# Shaping a minibinder against glutamine amidotransferase

The target is a glutamine amidotransferase from Pseudomonadota: MTNSISTENNQQPLRFAIVIYPDAEVLDFAGPYEVFTTAVRVNQFNWRVQLVAETAMIKARAGFMVQSHATFADAEKPDILVVVGGDHTREVNNPVLLAWVKQASASAKIVASVCTGAFLLAEAGIVNTHNMTTHWEDIADLRRLYPSLNVHENCRVVNQGTLYSSGGISAGIDMALTLVADITKKTDAEATARQMEYRWDDSCLRV

The starting design is an 81-residue minibinder: GLQELLERIEALEDEAMEANPNFNAMIEEAKDVIAEAEAIDPGADPEFHAQVLANGKSLLQRLPLLRELRARAGGREAARQ

Co-folded model of the target and the binder:
Amino acid sequence: MTNSISTENNQQPLRFAIVIYPDAEVLDFAGPYEVFTTAVRVNQFNWRVQLVAETAMIKARAGFMVQSHATFADAEKPDILVVVGGDHTREVNNPVLLAWVKQASASAKIVASVCTGAFLLAEAGIVNTHNMTTHWEDIADLRRLYPSLNVHENCRVVNQGTLYSSGGISAGIDMALTLVADITKKTDAEATARQMEYRWDDSCLRV
Amino acid sequence: GLQELLERIEALEDEAMEANPNFNAMIEEAKDVIAEAEAIDPGADPEFHAQVLANGKSLLQRLPLLRELRARAGGREAARQ
């Protein structure tokens, strides 16, 4: 029972953490960020959407400099955790990132990966025999490195229970809209997509 | 049969995204679908049987969470009423 007896704080903001790191793919984090923050503006949701990283400043892919909203040291526990892709090959060897992502996933209600973020979830031990997808170029490597996973190709978004995963880059936008639809309603996601002038592909493999 | 059970699961997935879903009734329906699927002999199509069961169990895991999140996510009283 999580209710507060003497306060209105049962309506705490829904917390989204989008994890970024050096050489993260720009649209992998900017896409979902735009979706969730547009959803707040259009639908007046009580959500807090944050980019979370090991450090305050991240040099994303192609030299895109971005300031995180919080670091691993001071980030709030998220309700929704999104782990993005990019050059995951360095970050699978970063114990600080992996430990924080694992800790955050334990408190999160929903865990999602965009692109090669799936590798970070697998390396952190968050997923094992789950159904997932990743960027089309990385399907074979995900299967080889984590052979217990059931990796789906030719799917933009895969959902199993409370786990979501998407292909790369623009597929993360479709996944984020699917999350909006699932946690609120489809017409809210449609209104968000319309505001973004984005043609939402709402196909999702549910397994 | 199994195809009908899969269609019931898909109908629940569609309902979950509507404006005012009855999550409690949907949770009970998902349990019913799973129980009916478990009673069916896998027979000649064990992969499809396993798929239907997996889909139903995945939905059942998700529905209580969606009920909780939607209660927290849907505080939209502001409007220019």
């Amino acid at each position: 029972m999580t209710n507060s007896i003497s306060t209105e704080n049962n309506q705490q903001p829904l917390r989204f953490a989008i994890v970024i790191y050096p050489d993260a793919e720009v649209l992998d984090f900017a896409g979902p960020y735009e979706v969730f923050t547009t959803a707040v503006r259009v639908n007046q949701f009580n959500w807090r959407v944050q980019l979370v990283a090991e450090t305050a400043m991240i040099k994303a892919r192609a030299g895109f400099m971005v300031q995180s909203h919080a670091t691993f040291a001071d980030a709030e526990k998220p309700d929704i955790l999104v782990v993005v892709g990019g050059d995951h090959t360095r970050e699978v060897n970063n114990p600080v990132l992996l430990a924080w992502v694992k800790q955050a996933s334990a408190s999160a209600k929903i865990v999602a990966s965009v692109c090669t973020g799936a590798f970070l979830l697998a390396e952190a031990g968050i997923v094992n025999t789950h159904n997932m997808t990743t960027h089309w170029e990385d399907i074979a490597d995900l299967r080889r490195l984590y052979p217990s996973l059931n990796v789906h190709e030719n799917c933009r978004v895969v959902n199993q229970g409370t786990l979501y995963s998407s292909g790369g880059i623009s597929a993360g936008i479709d996944m984020a809209l699917t999350l909006v639809a699932d946690i609120t309603k489809k017409t809210d996601a449609e209104a968000t997509a319309r505001q973004m002038e984005y043609r939402w592909d709402d196909s999702c493999l549910r397994v | 049969g199994l195809q009908e059970l899969l269609e019931r699961i898909e109908a629940l997935e569609d309902e979950a995204m509507e404006a005012n879903p009855n999550f409690n009734a949907m949770i009970e329906e998902a349990k019913d679908v799973i129980a009916e699927a478990e009673a069916i002999d896998p027979g000649a199509d064990p992969e499809f049987h396993a798929q239907v069961l997996a889909n139903g169990k995945s939905l059942l895991q998700r529905l209580p969470l969606l009920r909780e999140l939607r209660a927290r996510a849907g505080g939209r009283e502001a409007a220019r009423q």

The site spans a target helix carrying Ala181 to Thr184, strand residues including Leu14, Trp47 and Ile110, several loops, and the tail ending in Arg206 and Val207. The binder meets it with its first and third helices and the loops that follow them.

None of these binders has been made or assayed, so every structure and binding effect is a prediction. Each mutant is built on and compared with the current lead, the best design so far, which at first is the starting design.

## Glu13Pro

Glu13, in the binder's first helix, rests against target Arg206. What happens with proline there?

Computed binding falls sharply, and the edit is dropped. The mutant has no reliable pose. Losing an acidic side chain beside arginine probably hurts, and proline may also distort the helix.

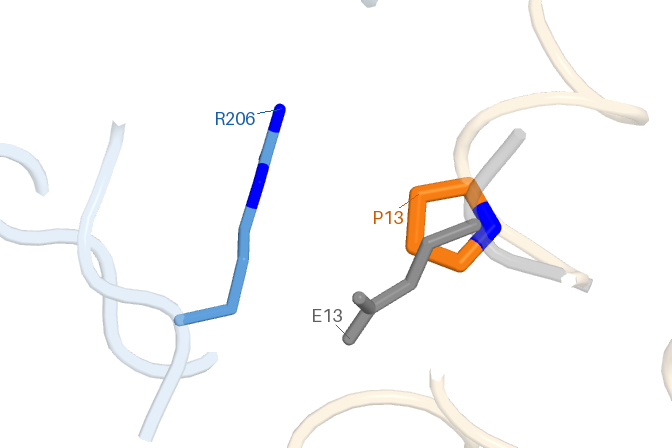
Glu13Pro is overlaid on the earlier pose near target Arg206, with the old side chain gray, the new one orange and the target blue. Each close-up shows one of several predicted models, with close polar atoms joined by dashes; the text follows the consensus of the predictions, so the two can differ.

## Met17Tyr

Binder Met17, also in the first helix, touches target Ala181 and shares a backbone hydrogen bond with target Lys186. How does tyrosine fare?

Computed binding goes down, so methionine stays. The mutant's placement is uncertain, but a rigid ring may fit less easily here than a flexible chain.

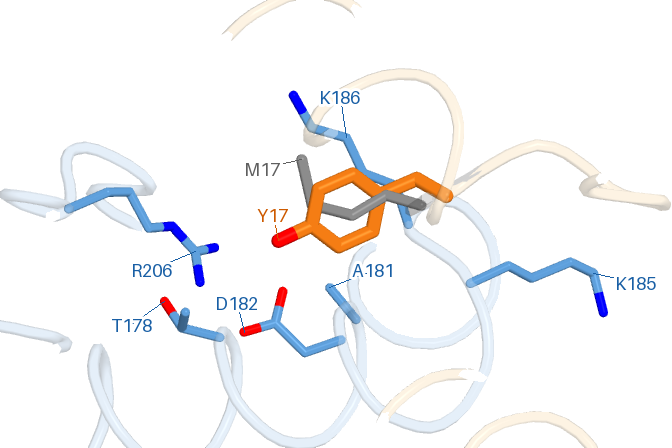
Met17Tyr is overlaid on the earlier pose near target Ala181, Asp182 and Lys186.

## Ala16Ser

Neighboring binder Ala16 has no steady contact with the target. What does serine's hydroxyl do?

It leaves computed binding about level, and the current lead stands. Ser16 makes no lasting contact either, which probably explains the tolerance, although binder Arg76 loses its salt bridge to target Asp188.

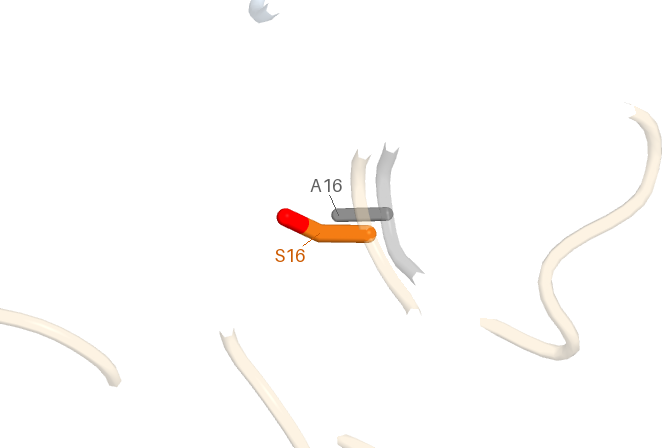
Ala16Ser is shown with no target residue close enough to draw.

## Ala19Ile

In the loop after the binder's first helix, Ala19 lies against target Lys185. What comes of enlarging it to isoleucine?

The edit lowers computed binding and is set aside. No dependable pose emerges, so crowding by the branched side chain is only a possible explanation.

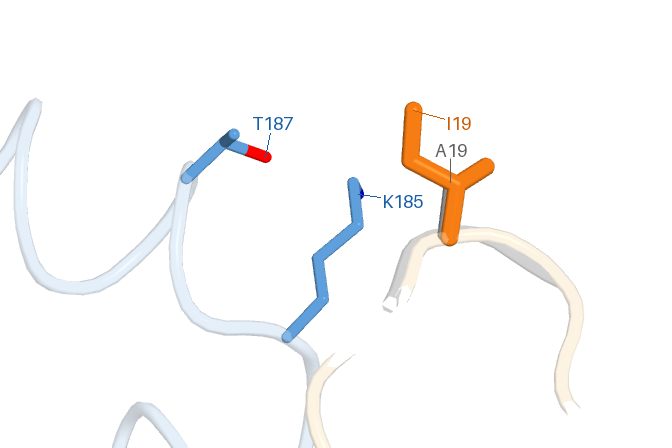
Ala19Ile appears beside target Lys185 and Thr187.

## Ala73Met

Ala73, in the loop after the binder's third helix, contacts target Trp47. What comes of enlarging this alanine to methionine?

Computed binding goes up, and the mutant becomes the current lead. Met73 keeps that contact and also reaches target Leu14, Phe45 and Thr184. Its flexible, nonpolar chain seems to fill a largely hydrophobic patch that alanine only borders.

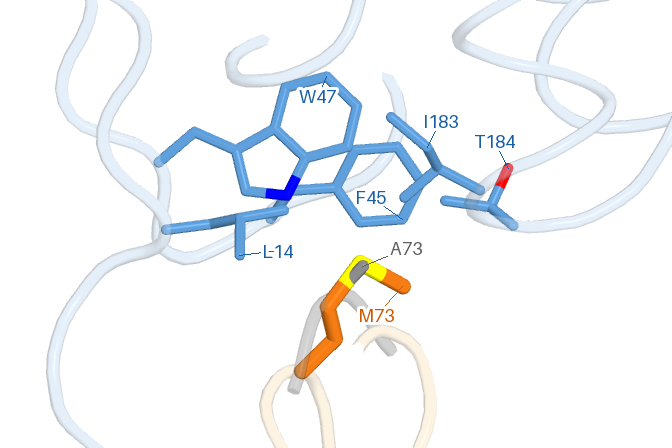
Ala73Met is drawn among target Leu14, Phe45, Trp47 and Thr184.

## Leu66Lys

Leu66, in the binder's third helix, leans on the target's acidic Asp182. How does a positively charged lysine compare?

There is a steep drop in computed binding, and leucine is retained. The mutant cannot be placed with confidence. Burying a charge and giving up nonpolar packing may cost more than any attraction to the aspartate returns.

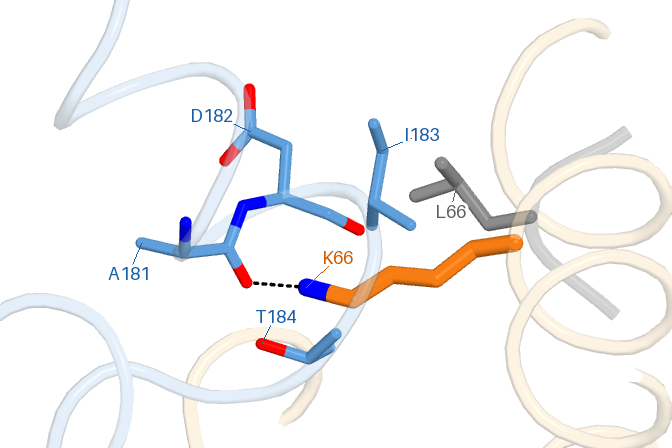
Leu66Lys is shown with target Ala181 through Thr184.

## Arg70Ser

A turn further along, binder Arg70 hydrogen-bonds to the target backbone from Ala181 to Thr184 and presses against Ile183 and Thr184. What if it becomes serine, also polar?

Computed binding goes far down, so arginine remains. No convincing pose is found. Serine is probably too short to reach the backbone carbonyls near the end of the target helix, natural partners for arginine.

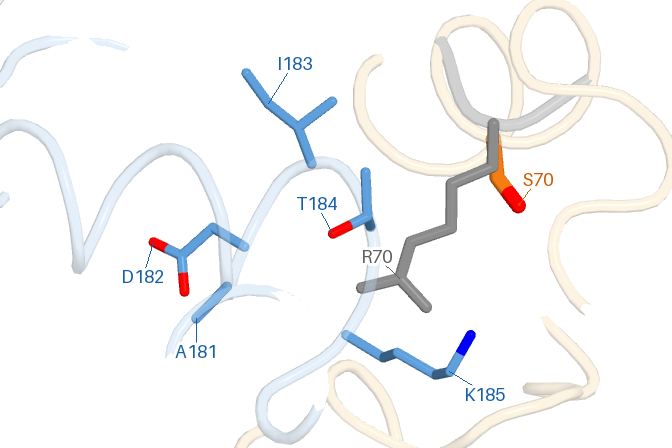
Arg70Ser appears alongside target Ala181 through Lys185.

## Glu13Ala

Binder Glu13 still sits against target Arg206. What does alanine, which favors helices, do in its place?

It sends computed binding sharply down and is discarded. Again the pose is unresolved. Since alanine and proline both fare so poorly, the likely common cause is loss of the glutamate side chain.

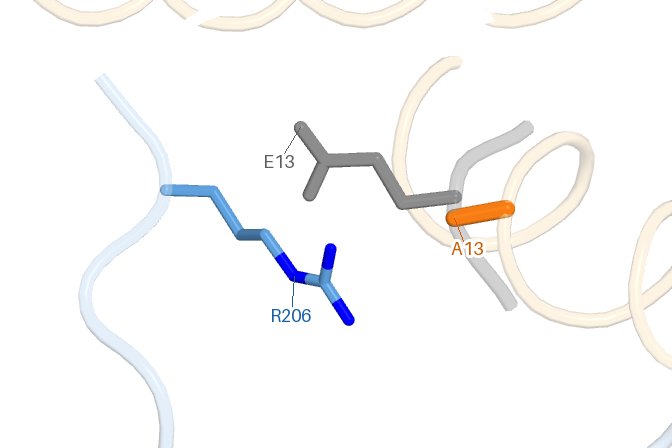
Glu13Ala is drawn next to target Arg206.

## Ala16Thr

Binder Ala16 remains without a steady target partner. How does threonine behave there?

Computed binding declines, leaving the current lead in place. Thr16 just grazes target Asp182 and Thr184, which hardly explains the result. Given that serine is tolerated, threonine's branching may suit the helix or the available space less well.

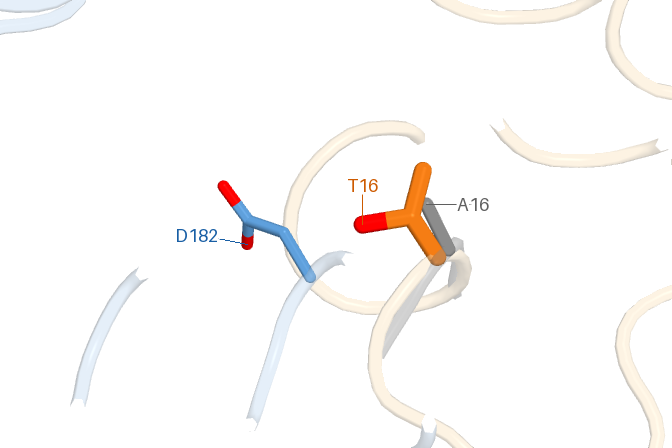
Ala16Thr is shown near target Asp182.

## Met17Arg

Binder Met17 now touches target Ala181 and Lys186, keeping its backbone hydrogen bond to the latter. What follows from putting arginine here?

A large rise in computed binding makes this mutant the current lead. Arg17 preserves those contacts and adds salt bridges to target Asp182 and Asp202, which apparently outweigh the nearby positive charges of target Lys186 and Arg206. Elsewhere, binder Glu13 gains a salt bridge to target Arg206, while binder Leu66 loses its contact with target Asp182.

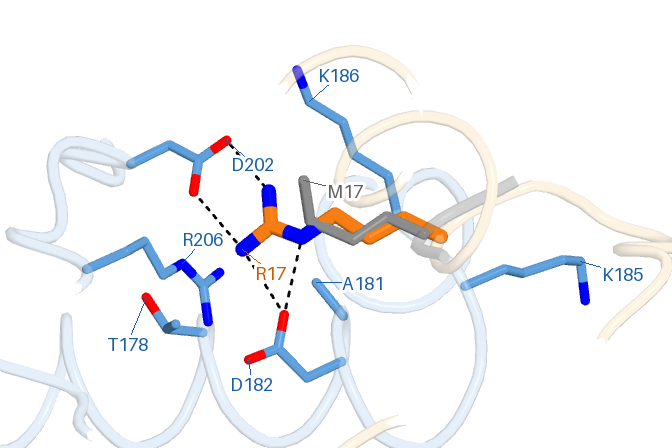
Met17Arg appears among target Ala181, Asp182, Lys186, Asp202 and Arg206.

## Arg72Trp

In the binder's third helix, Arg72 forms a salt bridge with target Asp79, hydrogen-bonds to the backbone of target Pro13 and touches target Leu14. How does tryptophan do?

Computed binding plunges, and the edit is rejected. The mutant has no trustworthy pose. Tryptophan cannot form the salt bridge, and its bulk may be hard to accommodate.

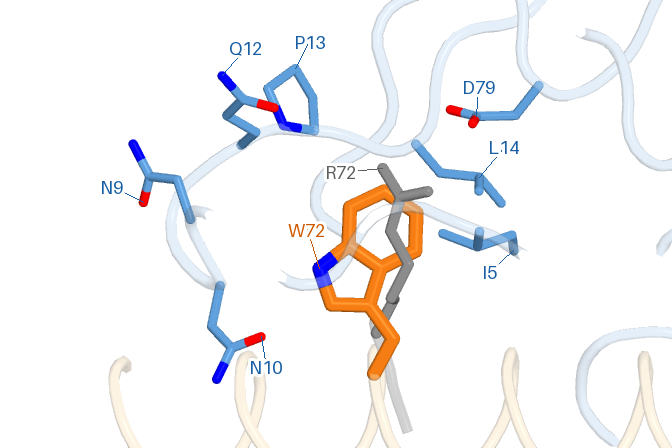
Arg72Trp is drawn with target Pro13, Leu14 and Asp79.

## Glu77Ser

Binder loop residue Glu77 makes no lasting target contact. What happens when serine removes its charge?

Computed binding is essentially unchanged, and the edit is not carried forward. Ser77 also lacks a steady partner, suggesting that this position contributes little to the interface.

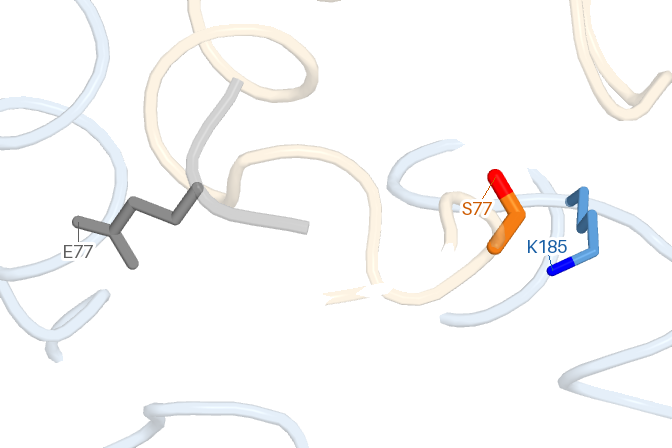
Glu77Ser is shown near target Lys185, with the old binder laid onto the new pose.

## Ala54Leu

Ala54, in the binder's third helix, only brushes target Val207. What does leucine do here?

It raises computed binding and joins the current lead. Leu54 settles against the valine. That added hydrophobic contact probably outweighs the packing lost between binder Arg17 and target Ala181, and between binder Arg70 and target Ile183.

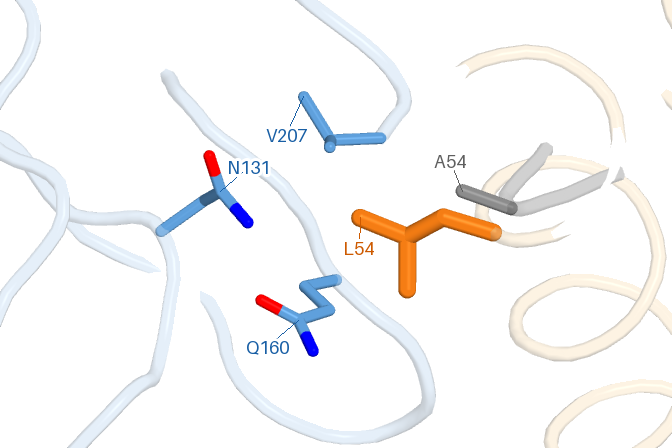
Ala54Leu appears with target Asn131, Gln160 and Val207.

## Asn55Arg

Next door, binder Asn55 also meets target Val207. What is the effect of arginine, so near the target's own Arg206?

Computed binding climbs, and the edit is kept. Arg55 lies against both Arg206 and Val207 of the target. No salt bridge appears, so its long chain likely helps by covering more of the tail.

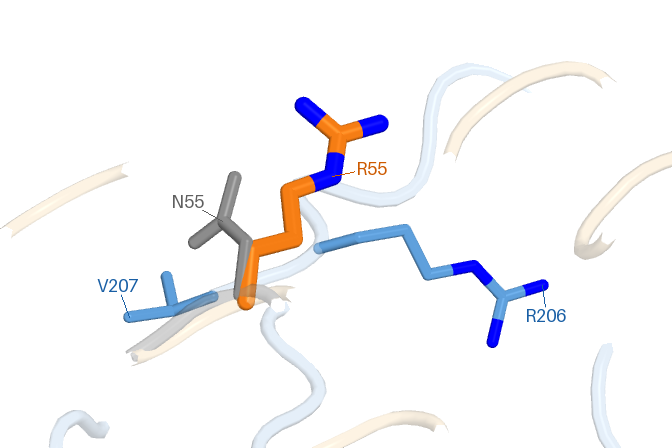
Asn55Arg is drawn beside target Arg206 and Val207.

## Leu65Val

Leu65, in the binder's third helix, contacts target Lys109 and Thr162. How does the smaller valine compare?

Computed binding goes up, and this mutant takes over as the current lead. Val65 touches the same residues, so its own contacts do not explain the gain. A subtle reseating may contribute, since binder Ala19, Arg70 and Met73 pick up contacts with target Lys185, Ile183 and Leu14, respectively.

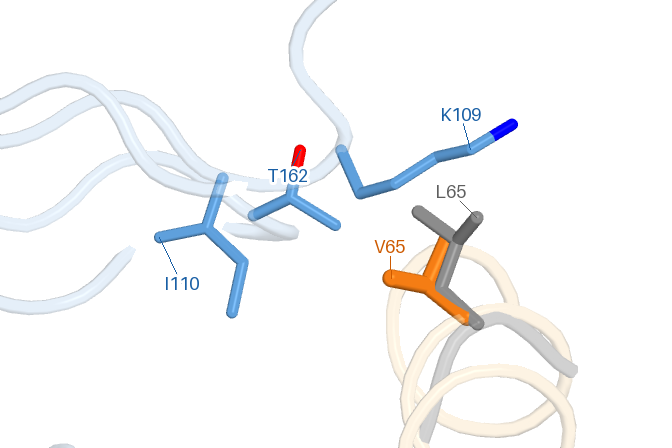
Leu65Val is shown with target Lys109, Ile110 and Thr162.

## Met17Arg, Ala54Leu, Asn55Arg, Leu65Val and Ala73Met together

The best design overall carries these edits, with computed binding far above that of the start: GLQELLERIEALEDEAREANPNFNAMIEEAKDVIAEAEAIDPGADPEFHAQVLLRGKSLLQRLPVLRELRARMGGREAARQ

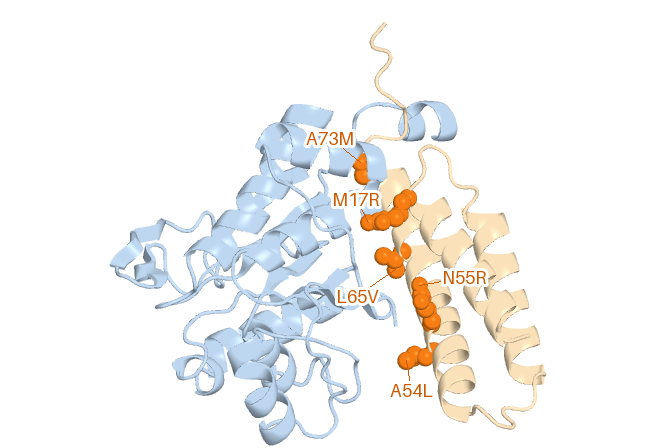
The whole final complex shows the target in pale blue, the binder in pale orange and the side chains that differ from the start as orange spheres.

## What this target wants

The predictions favor charged binder residues with specific partners: Glu13 beside target Arg206, Arg17 reaching target Asp182 and Asp202, Arg70 bonding to the target backbone around Thr184, and Arg72 pairing with target Asp79.

For packing, they favor methionine at binder position 73 against target Leu14, Phe45 and Trp47, leucine at 54 and a long arginine at 55 along the target's tail, compact valine at 65, and leucine over lysine at 66. Binder Ser58, Arg62 and Leu69 also line the modelled interface, though no mutant tests them.

The predictions argue against stripping the side chains from binder positions 13 and 70, placing aromatic rings at 17 or 72, or replacing the small alanines at 16 and 19 with branched residues.